# Mutating a minibinder against a tetratricopeptide repeat protein

The target is a tetratricopeptide repeat protein from Amycolatopsis acidiphila.

Target sequence: MLLSTLHKPDTYNAARADISLASARRHAGDHTTAEELAIRALAVMVRLDSRHQQAHAHDVLVAIYEESGDNDLAERHRASASALRSTSPEAIGSRSEQRPDGGT

Starting binder sequence: LNRETIKSIIEVLRIKRENPGIDPDEEDLRFAMQMASDILEAAKREGIKVPEVPKDDIEGLEKALEEVLAAL

The two are predicted to dock like this:
């Protein structure tokens, strides 16, 4: 994100900044604010179809919930981040093979 | 220039300055510092007077962003 971050849509940049703020808040011990920021930013990144930043937001939530002792929620977010990374456009292309023609 | 983004970046930099023992993910801190620099450049293009701040001066970036926010 080195050059021209401001050419991205304002809504993208605001959500991306909020993921960074959530990470900072978690490291500072403010898990309530960090959780709210990450959840809100995640919803924006879903709407913008930014899989990379969805996975990053999930990673922040994993760390929050692990530190809060809510392991069930942490596991759900870890699975979501993993799924987003395995369904990247590259991964989807490798899966498209299952042509029915091969099943005869 | 988006006020919400500027506010969030200011807070990231302030948290790092006020908590020198914490170390947010290196990528997120680098993003915040790069975004701060890009915002300051955009503010200059819009005619806002912005101090010259080294890219690695977290406190300087924070304070310069506060000046930009106040000028909006």

All structures and effects on binding described here are computed predictions, and none has been measured.

## S8L

Mutant S8L behaves in the prediction as a severely compromised binder beside the starting design, which is the first template. In binder helix 1, S8 rests against target A17 and hydrogen-bonds to target D18. Leucine keeps the A17 contact but cannot make the bond, and binder T5 and I9 lose their packing on target N13 and A17, respectively. New hydrogen bonds from binder E27 do not make up the difference. The site seems to suit a small, polar side chain.

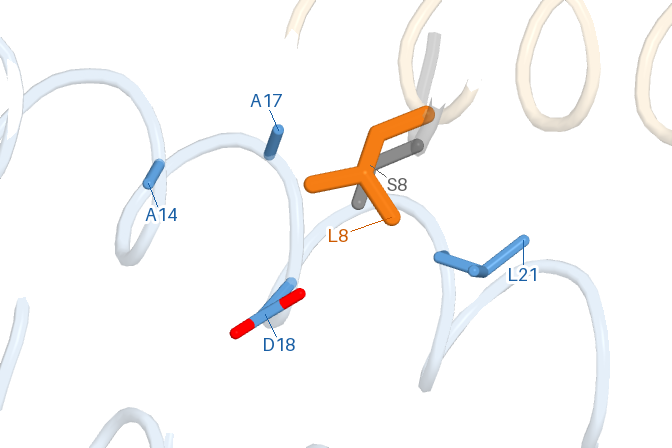
S8L with target A14, A17, D18 and L21, showing the old side chain in gray, the new one in orange and target residues in blue. Throughout, dashed lines are the polar contacts of just the one model drawn; the discussion ignores those that don't recur across predictions.

## E11I

By the model's reckoning, E11I is a much weaker binder than the template. E11, in binder helix 1, lies against target L21 and forms a salt bridge with target R25. Isoleucine preserves only the L21 contact. A plausible reading is that a branched hydrocarbon is a poor substitute for an acidic group next to the positively charged arginine.

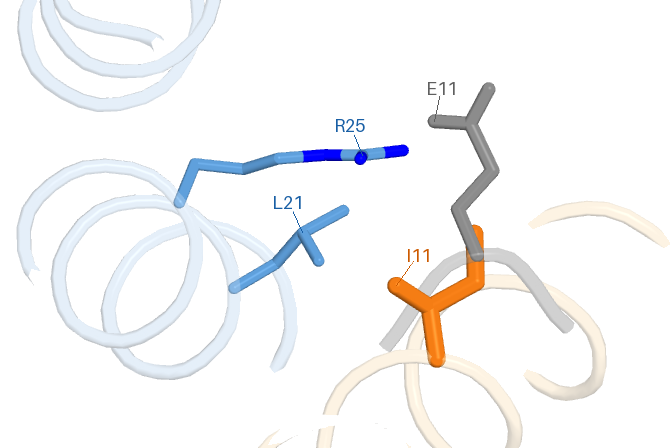
E11I beside target L21 and R25.

## T5I

If the binder undergoes T5I, its complex with the target is expected to form about as readily. Near the start of helix 1, binder T5 touches target N13 and A14 and hydrogen-bonds to the A14 backbone. Isoleucine, similarly branched, gives up the bond but keeps both contacts and reaches target D10. The added packing may offset the missing hydroxyl. The template keeps threonine.

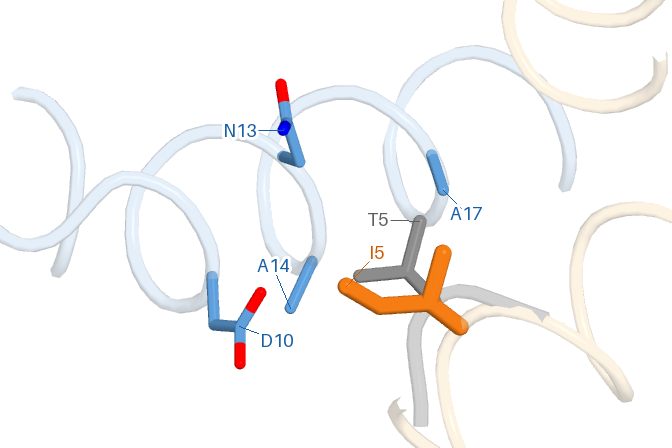
T5I among target D10, N13, A14 and A17.

## L29F

L29F appears beneficial to predicted binding. Neither leucine nor phenylalanine at this position in binder helix 2 makes a lasting contact with the target, although the neighboring binder residue D28 now packs against target H56. The larger ring may help seat this end of the helix, but the contacts leave the gain largely unexplained. The L29F mutant becomes the template.

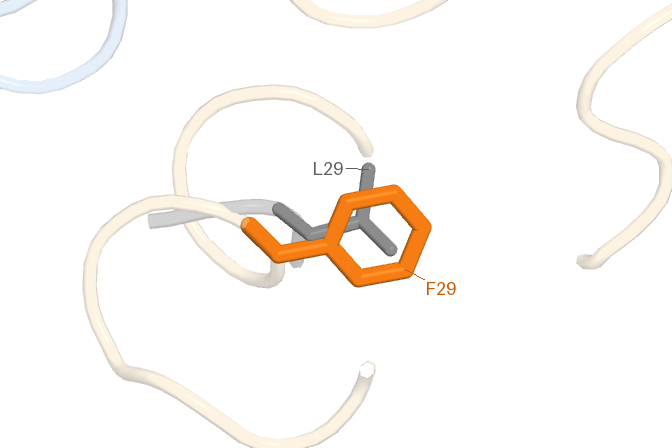
L29F, with no target residue near enough to be drawn.

## I15M

Mutant I15M is modelled as a badly compromised binder. Like isoleucine, methionine at this helix 1 position meets target A24 and R25, but the binder shifts on the target. Binder D28 loses its backbone hydrogen bond to target S20 and its contact with target H56. Hydrophobicity alone seems insufficient here, and isoleucine's compact, branched shape may help fix the binder's placement.

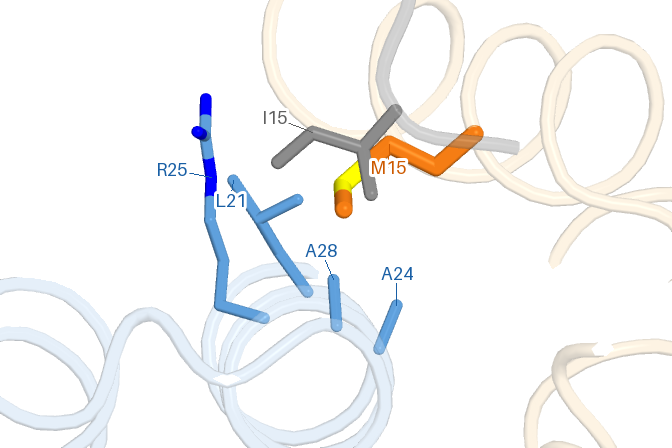
I15M with target L21, A24, R25 and A28.

## L1P

The model rates L1P about as good a binder as the template. Leucine at the binder's N-terminus has no persistent partner, whereas proline touches target L6. Meanwhile, binder D28 and D38 lose their packing against target H56 and T5, respectively. These changes may cancel out, and the mutation is not kept.

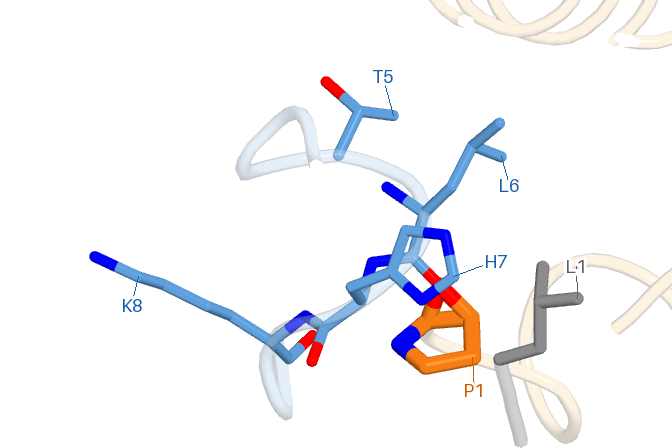
L1P near target T5, L6, H7 and K8.

## E41D

With E41D, the complex is predicted to form about as readily as before. This position in binder helix 2 has no stable contact with the target in either form. Shortening the side chain while preserving its charge presumably changes little that the target can sense, and the template stands.

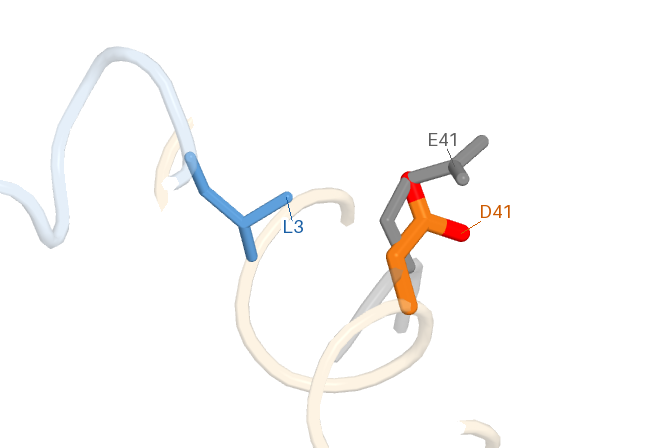
E41D with target L3.

## D28P

D28P appears beneficial to binding in the model. Early in helix 2, binder D28 forms a salt bridge with target R16, hydrogen-bonds to target S20 and H56, and packs against target S20, S23 and H56. Proline surrenders all these polar bonds and lies against target S20, S23, A24 and H27. Binder F31 gains a contact with target S20 as binder V12 loses one.

The compact ring probably fits well over the small serine and alanine side chains, without the cost of stripping water from a charge. Proline is also generally well tolerated in a helix's first turn. L29F+D28P becomes the template.

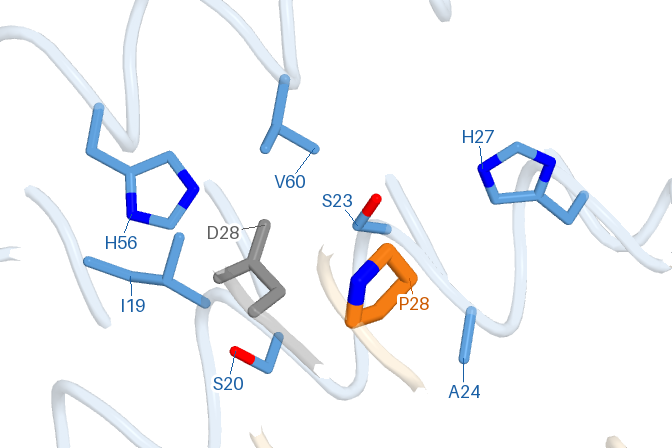
D28P facing target S20, S23, A24, H27 and H56.

## E11D

Mutant E11D behaves computationally as a binder equivalent to the template. The shorter aspartate still touches target L21 but no longer bridges to target R25. Since isoleucine also loses this bridge and fares far worse in the starting design, the requirement may be negative charge or polarity near R25, with direct pairing optional. The template retains E11.

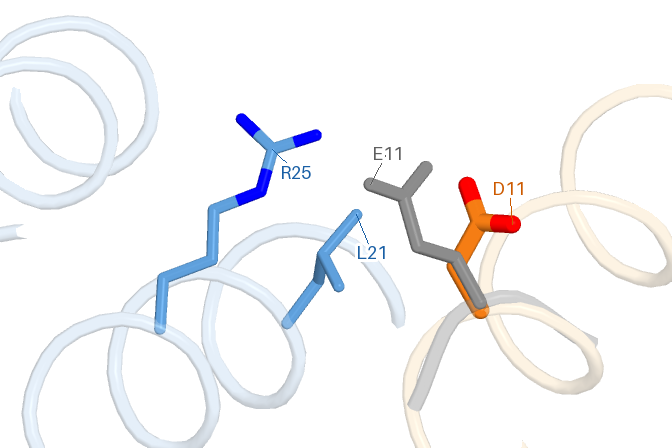
E11D beside target L21 and R25.

## E27D

By the model's estimate, E27D binds far more weakly than the template. E27, at the start of binder helix 2, only grazes target S20, S23 and H56, and aspartate makes no lasting contact at all. Glutamate's reach may matter, but such faint contacts do not account for so large a loss.

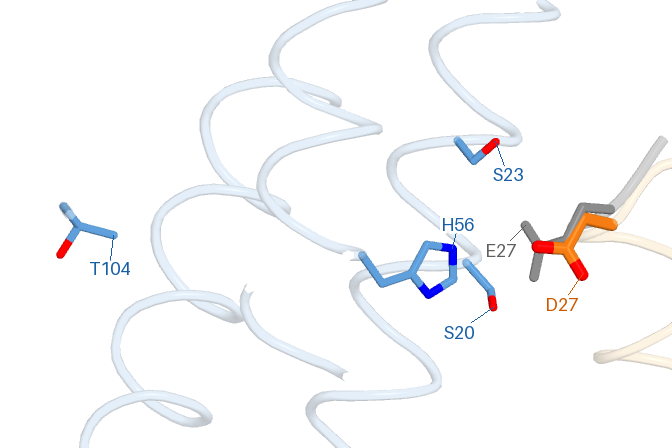
E27D with target S20, S23, H56 and T104.

## E27T

If the binder instead undergoes E27T, the complex is expected to form much less readily. Of glutamate's light contacts, threonine keeps only target H56. Binder T5 loses its hydrogen bond to target A14, binder S8 and P28 lose packing on target A17 and A24, respectively, and binder R14 comes close to the like-charged target R25. Both shorter replacements do poorly, which suggests that glutamate's length or its greater helix propensity supports the interface indirectly.

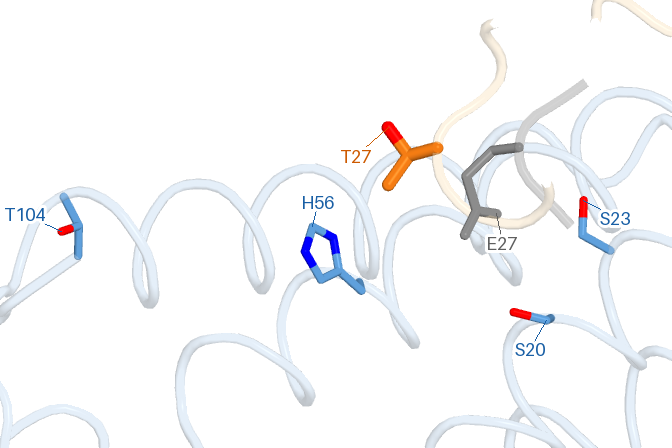
E27T with target S20, S23, H56 and T104.

## M35D

M35D appears inconsequential for predicted binding. In the template, M35 of binder helix 2 merely brushes target N13 and R16. Aspartate forms a salt bridge with that arginine, but binder F31 loses its packing against target R16 and S20. The ion pair seems to be paid for in aromatic contact, and it is not carried forward.

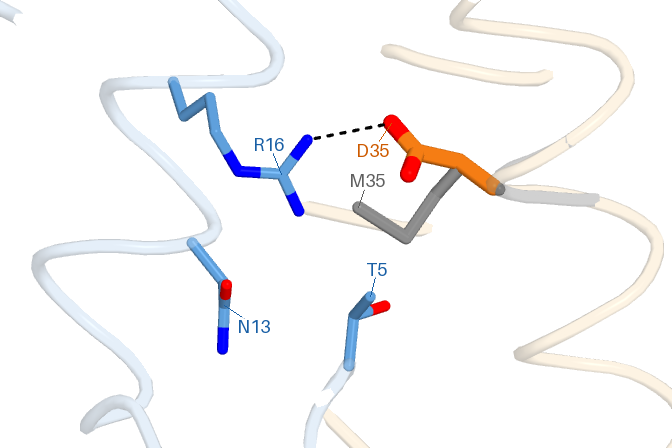
M35D near target T5, N13 and R16.

## P28E

Mutant P28E is predicted to be a greatly compromised binder. Glutamate restores the salt bridge to target R16 and a hydrogen bond to target S20, but of proline's packing partners it retains only target S23. The binder moves, its E26 parting from target H27 and its F29 from target A24 and H27, both of which that ring touches in the current template. Proline outperforms both acids, so close fit on this patch seems worth more than pairing with the arginine.

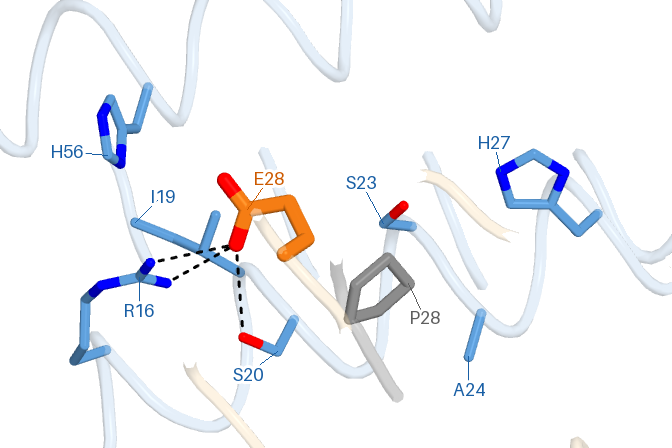
P28E facing target R16, S20, S23, A24 and H27.

## V12N

As the model judges it, V12N binds about as well as the template. V12 in binder helix 1 sits against target L21 and A24. Asparagine exchanges this packing for a hydrogen bond to target S20, which also gains a bond with the backbone of binder P28. The serine hydroxyl apparently offers a polar alternative of similar value. Valine stays in the template.

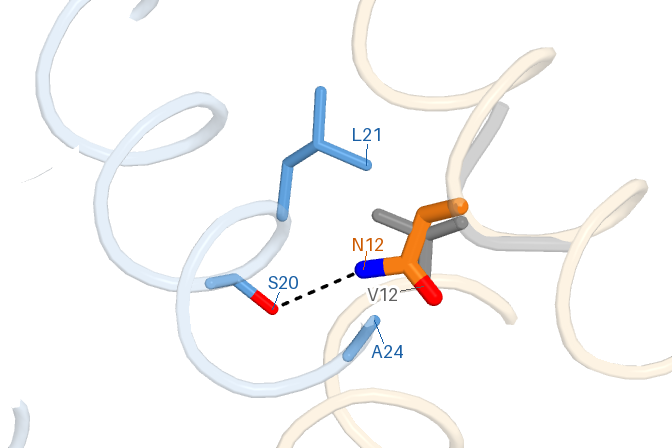
V12N among target S20, L21 and A24.

## I9W

After I9W, the modelled complex forms about as readily. I9 in binder helix 1 contacts target A17, and tryptophan extends that contact to target S20. Binder F31, however, loses its hold on target R16 and S20. The two aromatic residues may compete for the same surface, leaving no net gain, and the template is unchanged.

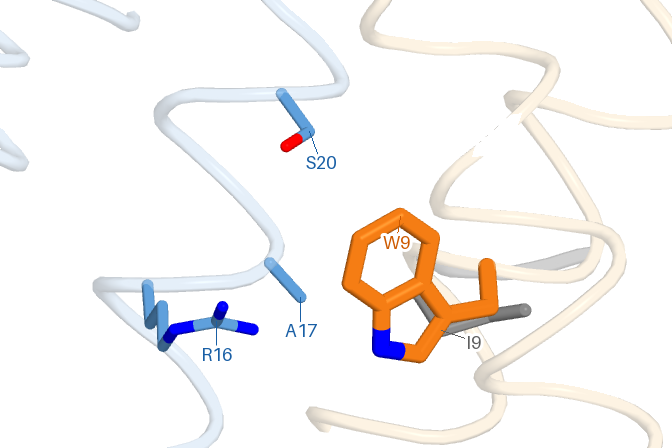
I9W with target R16, A17 and S20.

## F29Y

F29Y appears to matter little for computed binding. Tyrosine keeps phenylalanine's packing against target A24 and H27 and adds a hydrogen bond to the histidine. Binder E27 gains a salt bridge with target R16, while binder V12 loses contact with target A24. The shared aromatic ring probably supplies most of this position's value, and the template keeps F29.

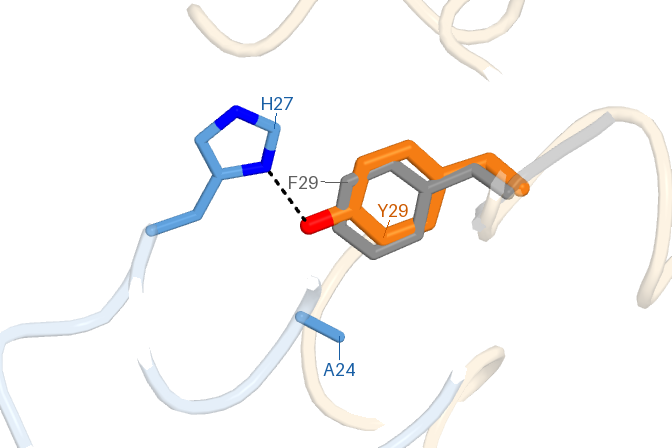
F29Y beside target A24 and H27.

## I15N

Mutant I15N behaves in the model as a heavily compromised binder. Asparagine touches target A24 and hydrogen-bonds to its backbone, but lacks isoleucine's contact with target R25. The binder settles differently: despite some new contacts, its T5 loses the bond to target A14, and its E26 and P28 leave target H27 and A24, respectively. A polar replacement and a flexible nonpolar one both displace the binder, reinforcing the inference that isoleucine's shape matters.

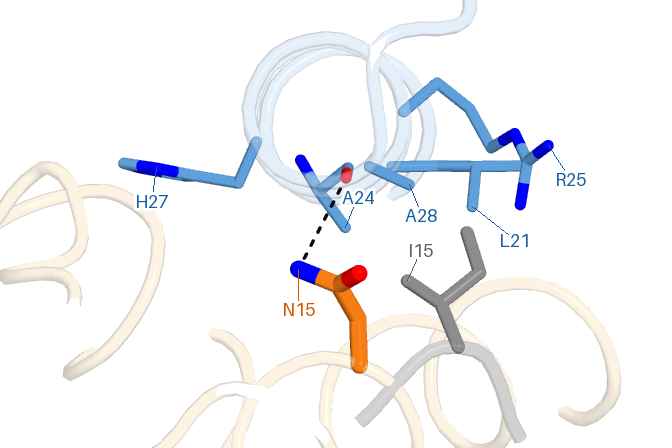
I15N with target L21, A24, R25, H27 and A28.

## T5R

By the model's reckoning, T5R is a far weaker binder than the template. Arginine trades threonine's contact with target N13 and bond to the target A14 backbone for packing on A14, a salt bridge with target D10 and a hydrogen bond to the D10 backbone. Although binder V12 and E27 gain contacts, binder S8 loses target A17 and D18, and binder I15 loses target R25. Since isoleucine is tolerated here in the starting design, arginine's length or charge is the likelier cause than the missing hydroxyl.

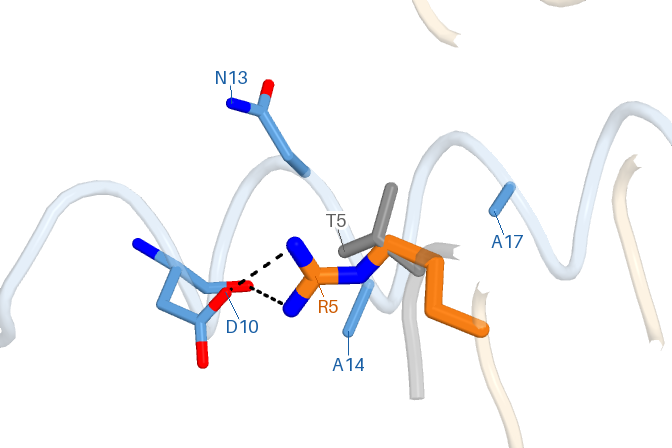
T5R among target D10, N13, A14 and A17.

## L29F+D28P and what the target wants

The best design is L29F+D28P, which is predicted to bind far better than the starting design and has a confidently modelled interface.

Final binder sequence: LNRETIKSIIEVLRIKRENPGIDPDEEPFRFAMQMASDILEAAKREGIKVPEVPKDDIEGLEKALEEVLAAL

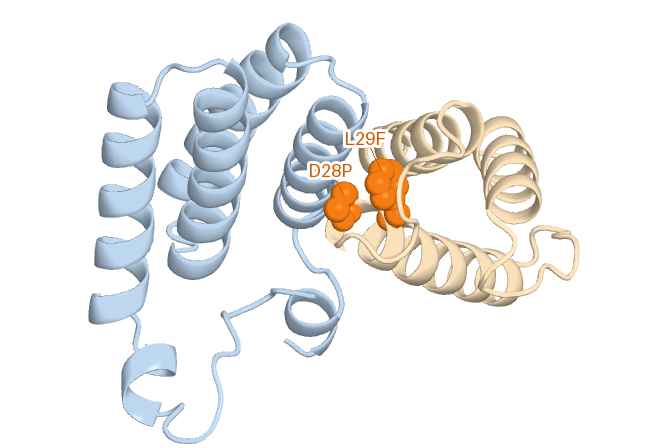
The final complex, with the target in pale blue, the binder in pale orange and the side chains introduced by L29F+D28P as orange spheres.

The predictions favor a binder that fits closely along the target's helical surface from D10 to A28. On binder helix 1, they favor a modestly sized, branched residue at position 5, a small hydrogen-bonding serine at 8 opposite target D18, an acid at 11 near target R25, and isoleucine at 15 against target A24 and R25. Positions 9 and 12 are more permissive, accepting tryptophan and asparagine, respectively, without gain.

On binder helix 2, they favor glutamate at 27, for reasons the contacts leave unclear, proline at 28 over target S20, S23, A24 and H27, and an aromatic ring at 29 beside target A24 and H27. Binder F31 covers target R16, A17 and S20, and binder loop residues I22 and E26 meet target H27, although no mutant tests these three directly.

The predictions argue against a bulky hydrophobe at binder position 8, a hydrocarbon at 11, methionine or asparagine at 15, and a shorter side chain at 27. They also give no reward for a salt bridge gained at the expense of existing packing: that exchange is neutral at position 35 and accompanies large losses at 5 and 28.